# Side-chain changes in a minibinder against a mycobacterial carboxymuconolactone decarboxylase family protein

This site posed a mixed chemical problem: proline-rich and aromatic surfaces lay among charged side chains and exposed backbone groups, so a binder had to cover nonpolar patches while still satisfying their polar neighbours. The target was a carboxymuconolactone decarboxylase family protein from Mycobacterium sp., and the binder was an 80-residue helical miniprotein. All structures and binding outcomes here were predicted computationally, not measured.

Target sequence: MARTPLGTISEYTRHGDNPTPPNLALSIGHPTALADANLALFGCLARGDVSARFRKLATLSVAAVLRNGYEWGHHAPTAAGVGISKKCVDAIRNGERGVLDDSDQLIVDYAAAVERQDVSDDLWRRISAELTVPQQVQLTTLSALYGFYSRIQVALQVDQDLGYDSEF

Starting binder: DEEEREEYDKEYQKEIEELLDRVQKRANELKEEVERDGDDDPPLKRRIRRLERRINKARWWAEYDPEEALAILRSVEAED

Modelled complex:
């Protein structure tokens, strides 16, 4: 059971219950301005220079490192929508190598290293060879942000959204 | 280029609207099937609820991350 009640978000109270924000986004809304600030940051990353595919890979990678059932339940089922096969999702979940192509594996490895605070110089060389400076910063920020969300979800015992799996 | 970005935003919204229409139409068809049969079909009712929840979440994401909205909707269509 959640330790705190769901809060509020400025734009979505005017339309009743539809559409329904994720519980995490609402949980940050104490006060509303805090949830709004979070969504503004997330929106910058979503509208940025890193592809949706790479963003999903990073999200899945961090969730797997942290064994985060909340985020896994949201993102694993939608991976196909950005071209990430179930076989690749399973490989990320299990830490299996040799399944993802080199570019995808690099993103997965980098995001995991950001979460573990263990980005080596060699890994950095490989990332910086493939990404522009804006992409480097954005991918790093996004990876750290999912660690930030996971800590909130665990500390506040944020409930999984209705109809989503909660098991990693 | 702000003008190019506005055009790309419009293209995402158009694709999202088209996918939402298709997925919502499918949800409505399944609900009509339940009404015509008159029988209780718990698996079908659960499928309808799941579909509607995904539509609702995609509508939420369309404002903040259009590509996530597309990822949801494409995945819902692939499961159907």
């Amino acid at each position: 059971m959640a330790r705190t009640p769901l809060g509020t978000i400025s734009e979505y109270t005017r339309h009743g219950d539809n559409p329904t924000p994720p519980n995490l986004a609402l949980s940050i809304g104490h006060p509303t301005a805090l949830a709004d600030a979070n969504l503004a940051l997330f929106g910058c990353l979503a509208r940025g220079d890193v592809s949706a595919r790479f963003r999903k890979l990073a999200t899945l990678s961090v969730a797997a490192v942290l064994r985060n059932g909340y985020e896994w339940g949201h993102h694993a089922p939608t991976a196909a929508g950005v071209g990430i096969s179930k076989k690749c999702v399973d490989a990320i979940r299990n830490g299996e190598r040799g399944v993802l192509d080199d570019s995808d594996q690099l993103i997965v490895d980098y995001a995991a290293a950001v979460e573990r605070q263990d980005v080596s110089d060699d890994l950095w060389r490989r990332i910086s060879a493939e990404l522009t400076v804006p992409q480097q910063v954005q991918l790093t920020t996004l990876s750290a942000l999912y660690g930030f969300y996971s800590r909130i979800q665990v500390a506040l015992q944020v409930d999984q959204d209705l109809g989503y799996d909660s098991e990693f | 280029d702000e003008e190019e970005r506005e055009e790309y935003d419009k293209e995402y919204q158009k694709e999202i609207e088209e996918l939402l229409d298709r997925v919502q139409k499918r949800a409505n068809e399944l609900k009509e099937e339940v009404e015509r049969d008159g029988d209780d079909d718990p698996p079908l009712k659960r499928r309808i609820r799941r579909l509607e929840r995904r539509i609702n979440k995609a509508r939420w994401w369309a404002e903040y991350d259009p590509e996530e909205a597309l990822a949801i909707l494409r995945s819902v269509e692939a499961e159907d």

Initially, binder helix 1 touched target R47, and helix 2 ran across the target loops containing Y12, P19–P22 and D161–Y164. The following binder loop and helix 3 met target helices around F42, R55 and G81. Each step altered the best design so far and was compared with it.

## Step 1: R5W and W60F

With R5W and W60F, the design was expected to be a stronger binder. In helix 1, W5 gave up a hydrogen bond to the target R47 backbone but packed against C44 and R47, plausibly relieving repulsion between arginines. In helix 2, F60 kept tryptophan's contacts with target I9, Y12, T20–P22 and L39. Both changes were carried forward, their contributions unresolved.

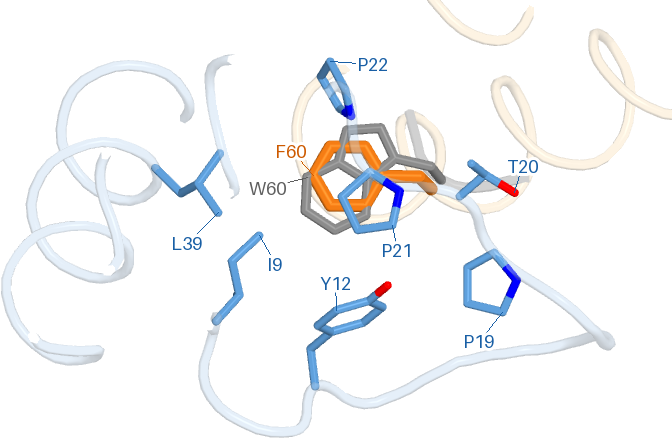
Binder W60F beside target I9, Y12, P19–P22 and L39, with the old side chain gray, the new one orange and target residues blue. The close-ups each come from a single predicted structure, whose polar contacts are dashed; a bond that most other predictions lack is treated as absent in the text.

## Step 2: R54E and A71I

R54E and A71I left expected binding about the same. In helix 2, E54 replaced packing on target Y164 with a hydrogen bond. In helix 3, I71 reached target V82 as well as G81, but binder N56 lost contacts with target N18 and T20. Gains and losses may have cancelled, and neither change was kept.

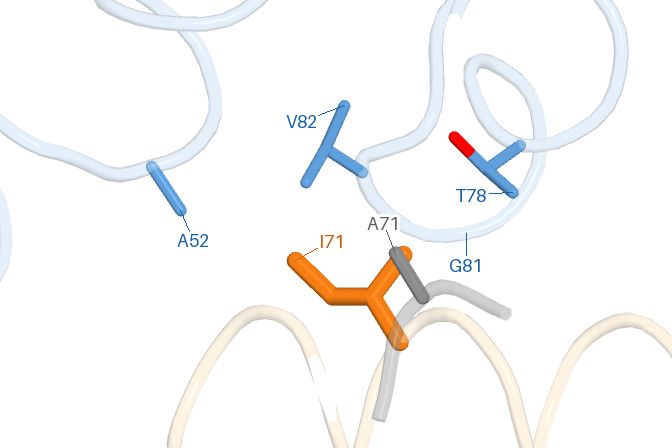
Binder A71I with target A52, T78, G81 and V82.

## Step 3: E63K and E68I

The design carrying E63K and E68I was expected to be a far weaker binder. K63, late in helix 2, lost packing on target Y12. In helix 3, I68 touched target F42 but gave up the salt bridge to K56. Removing two acids near basic target residues probably hurt, and the pair was dropped.

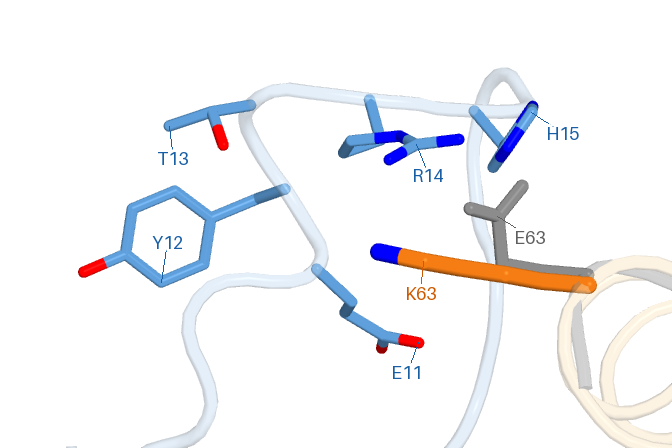
Binder E63K with target E11, Y12, R14 and H15.

## Step 4: R54K and Y64R

A weaker binder was expected from R54K with Y64R. K54 scarcely reached target Y164, while R64, ending helix 2, still met target Y12 and L39. A charged group likely suited that nonpolar patch less than a ring did, though the changes were not separated. Both were discarded.

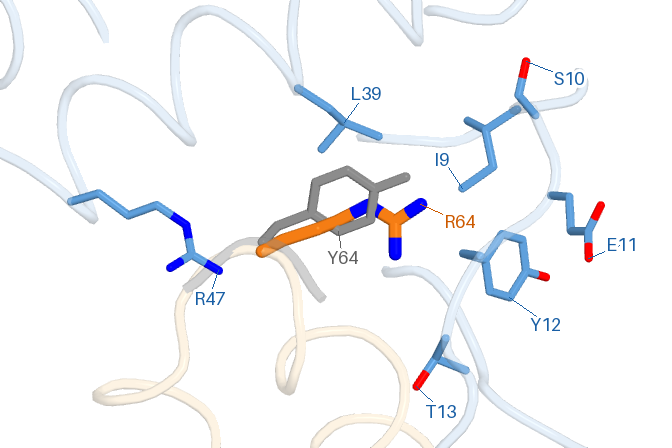
Binder Y64R with target I9, Y12, L39 and R47.

## Step 5: E63I

E63I made little difference to expected binding and was not adopted. Isoleucine preserved the packing on target Y12 and the backbone hydrogen bond with R47, suggesting that this position did not need an acid in this design.

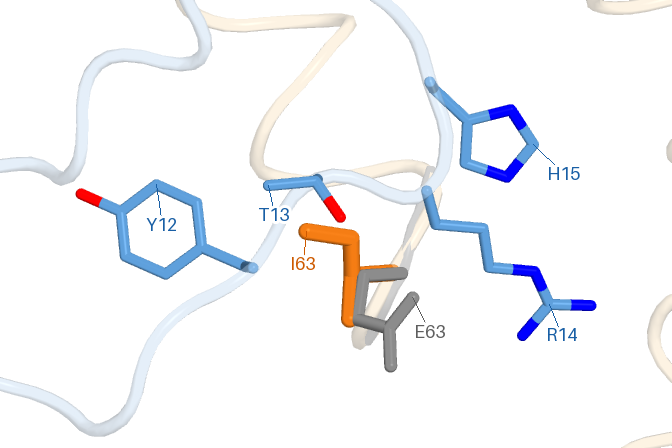
Binder E63I with target Y12–H15.

## Step 6: R59H

With R59H, in helix 2, the design was expected to be a comparable binder. Histidine lay against target P19 as arginine had, so that contact apparently did not require a long cation. R59 stayed.

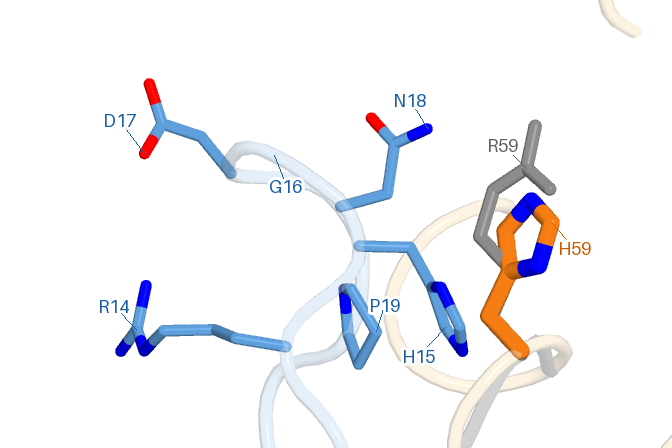
Binder R59H with target R14–P19.

## Step 7: R53W, R59T and D65L

Together, R53W, R59T and D65L were expected to give a much weaker binder. In helix 2, W53 kept target L162 but lost G163, and T59 still touched P19. In the binder loop, L65 retained target F42 and A46 but could not pair with R55. That broken salt bridge was one plausible cause, and all three changes were dropped.

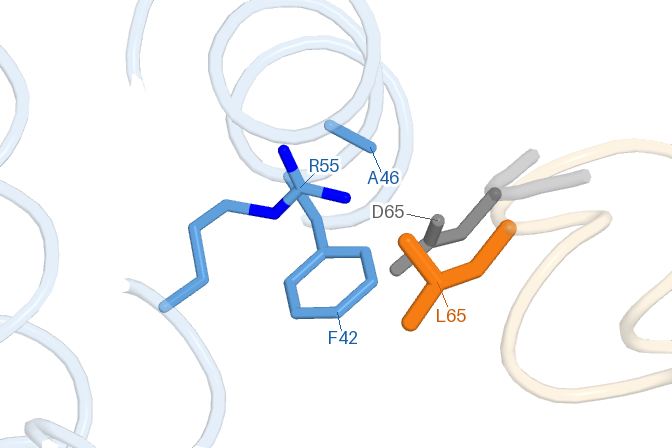
Binder D65L with target F42, A46 and R55.

## Step 8: R53S and F60L

The R53S and F60L variant was expected to be a weaker binder. S53 traded packing on target L162 and G163 for a hydrogen bond to the L162 backbone. L60 touched only target Y12, suggesting that leucine was too small for the pocket the ring had filled. Neither change was retained.

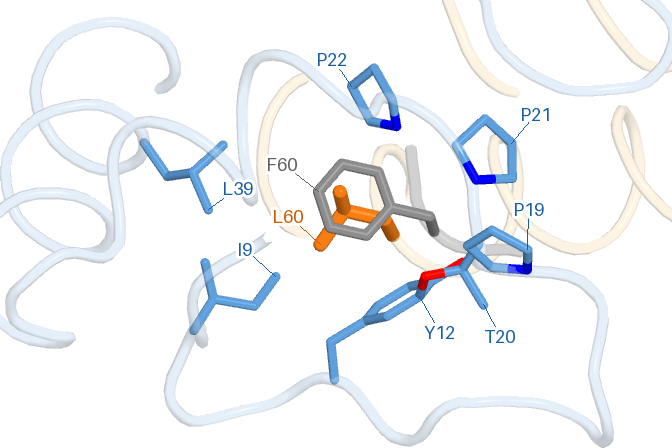
Binder F60L with target I9, Y12, P19–P22 and L39.

## Step 9: Y8R, N56R and K57R

Combining Y8R, N56R and K57R was expected to yield a stronger binder. R8, in helix 1, lost contact with target R47. In helix 2, R56 added a hydrogen bond to target T20. R57 kept the salt bridge to target D161 while adding hydrogen bonds to Y164 and the P21 backbone, and packing on P22.

Arginine's flat, multi-donor guanidinium group may have bridged the two target loops better than lysine could, although no change was isolated. All three were carried forward.

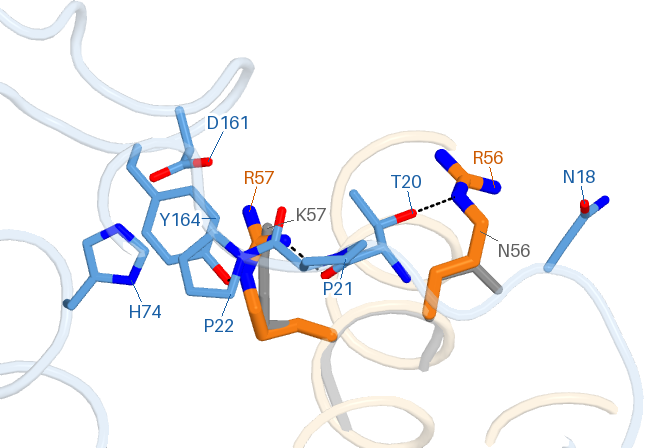
Binder K57R and N56R with target N18, T20–P22, D161 and Y164.

## Step 10: R59F and D65W

R59F with D65W was expected to make a far weaker binder. F59 packed on target H15 and P19 but lost a hydrogen bond to the H15 backbone. W65 reached target H75 but forfeited the R55 salt bridge, as L65 had. Added packing seemingly could not replace these polar contacts, and both changes were rejected.

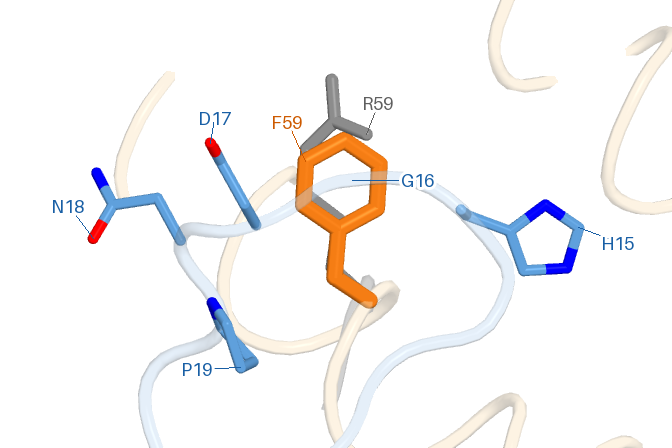
Binder R59F with target H15–P19.

## Step 11: Y64M and E67I

A much weaker binder was expected after Y64M and E67I. M64 still contacted target Y12 and L39, and I67, in helix 3, still contacted A52. However, the ring at 64 and the salt bridge from 67 to target R55 were gone. Either loss could have mattered, and the pair was dropped.

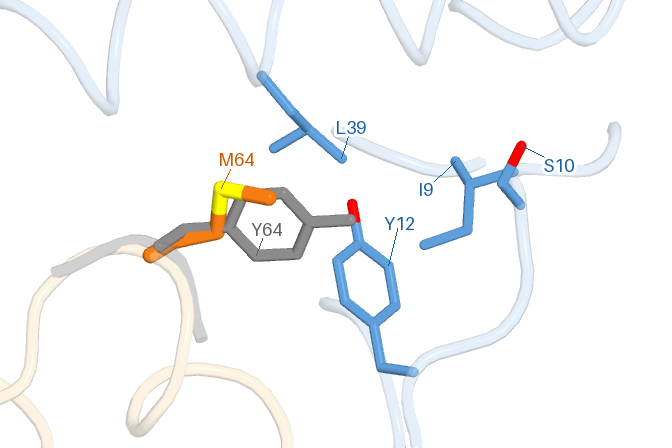
Binder Y64M with target I9, S10, Y12 and L39.

## Step 12: W5E, E68H and A71T

With W5E, E68H and A71T, the design was expected to be a far weaker binder. E5 hardly touched target R47, despite their opposite charges. H68 exchanged the salt bridge to target K56 for packing on T78, while T71 stayed against G81. The lost tryptophan packing and ion pair may both have contributed. None was kept.

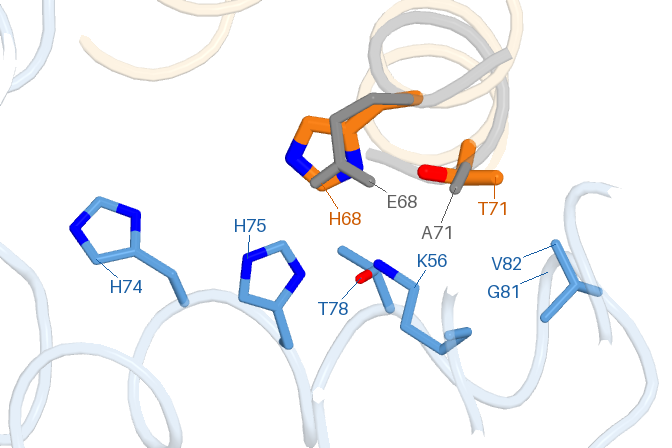
Binder E68H and A71T with target K56, H75, T78, G81 and V82.

## Step 13: R50K

Expected binding was essentially unchanged by R50K, in helix 2. Arginine had only grazed target P77 and G163, and lysine made no lasting contact, so there was probably little to lose. R50 remained.

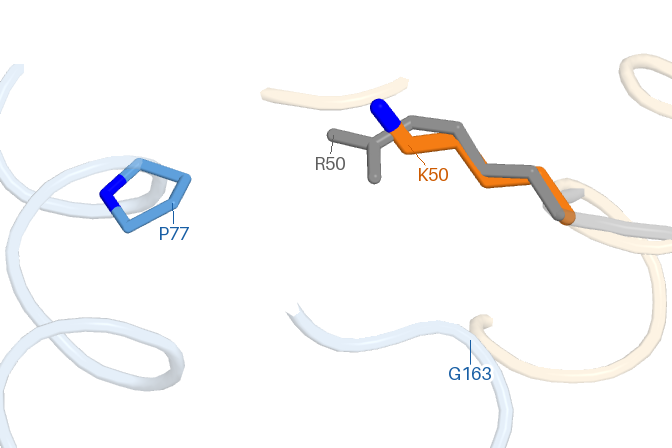
Binder R50K with target P77 and G163.

## Step 14: R49F

The R49F design was expected to be a stronger binder. This helix 2 arginine had made no persistent target contact, whereas phenylalanine packed on target L162 and G163. Binder R53 also gained a hydrogen bond to the L162 backbone, while losing contact with G163. The ring probably helped by covering exposed nonpolar surface, and it was carried forward.

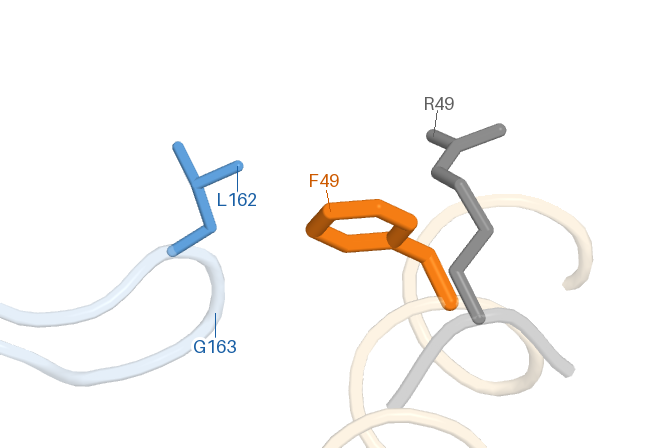
Binder R49F with target L162 and G163.

## Step 15: Q13D and A71T

Q13D and A71T were expected to produce a much weaker binder. In helix 1, D13 kept its contacts with target H15 and formed a salt bridge to R14, while binder D9 switched from target R14 to R47. T71 touched target T78 as well as G81. These contacts did not explain so large a decline. Both changes were discarded.

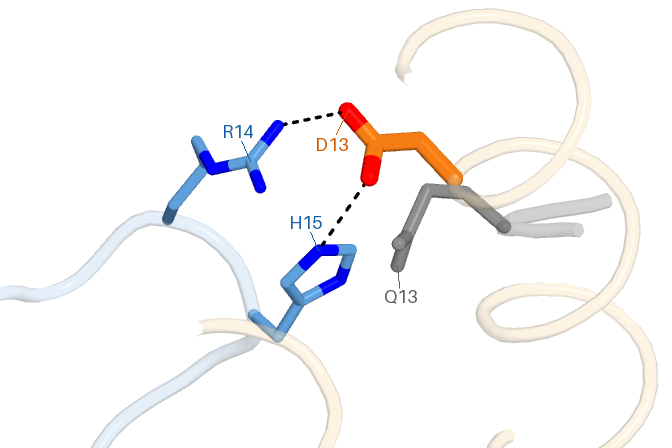
Binder Q13D with target R14 and H15.

## Step 16: A71N

A71N alone was expected to give a weaker binder and was not kept. N71 still touched target G81, but binder R74 lost its packing and hydrogen bond there. Because isoleucine had been tolerated alongside R54E, polarity seemed a likelier problem than size.

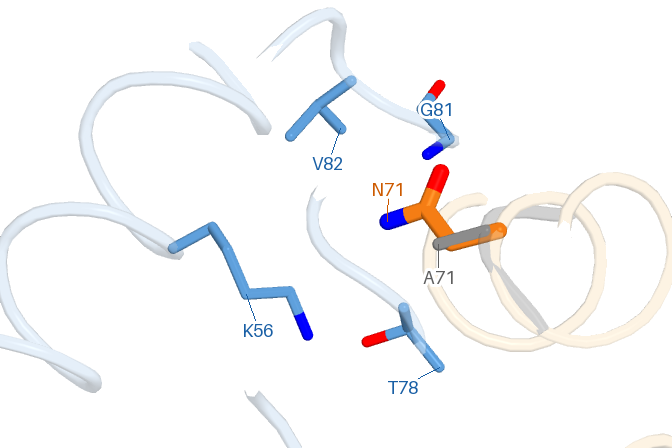
Binder A71N with target K56, T78, G81 and V82.

## The final design

The best design overall came from step 14 and carried R5W, Y8R, R49F, N56R, K57R and W60F. It was expected to be a far stronger binder than the starting design, and its interface was predicted with confidence.

Final binder: DEEEWEERDKEYQKEIEELLDRVQKRANELKEEVERDGDDDPPLKRRIFRLERRIRRARFWAEYDPEEALAILRSVEAED

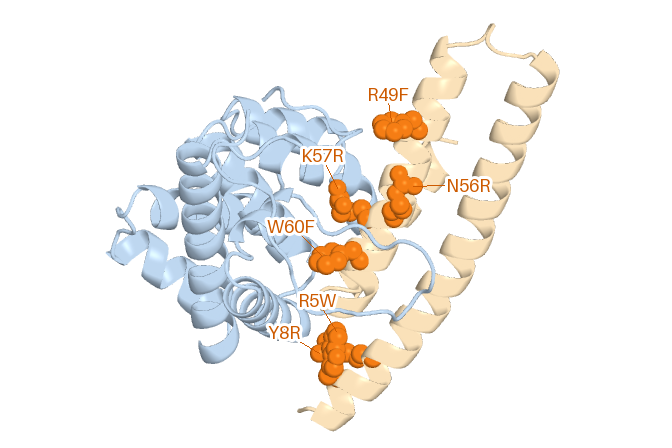
The final complex, with the target pale blue, the binder pale orange and side chains that differ from the start as orange spheres.

## What this target wants from a binder

The predictions favored aromatic side chains on the nonpolar patches: binder F49 on target L162 and G163, F60 in the pocket around Y12 and P22, Y64 against Y12 and L39, and W5 alongside R47. Only F49 was tested alone. They also favored arginines at binder 56 and 57, bonding to the target T20 loop and, from 57, to D161 and Y164.

Designs fared best with binder D65 and E67 paired with target R55, and E68 with K56. Every variant that removed one of these acids was expected to be a far weaker binder, though each carried other changes. Binder positions 50, 59 and 63 tolerated lysine, histidine and isoleucine, respectively, without predicted gain. The predictions argued against trading salt bridges for hydrophobic bulk, replacing the rings at binder 60 or 64 with nonaromatic groups, and placing a polar side chain at binder 71, against target G81.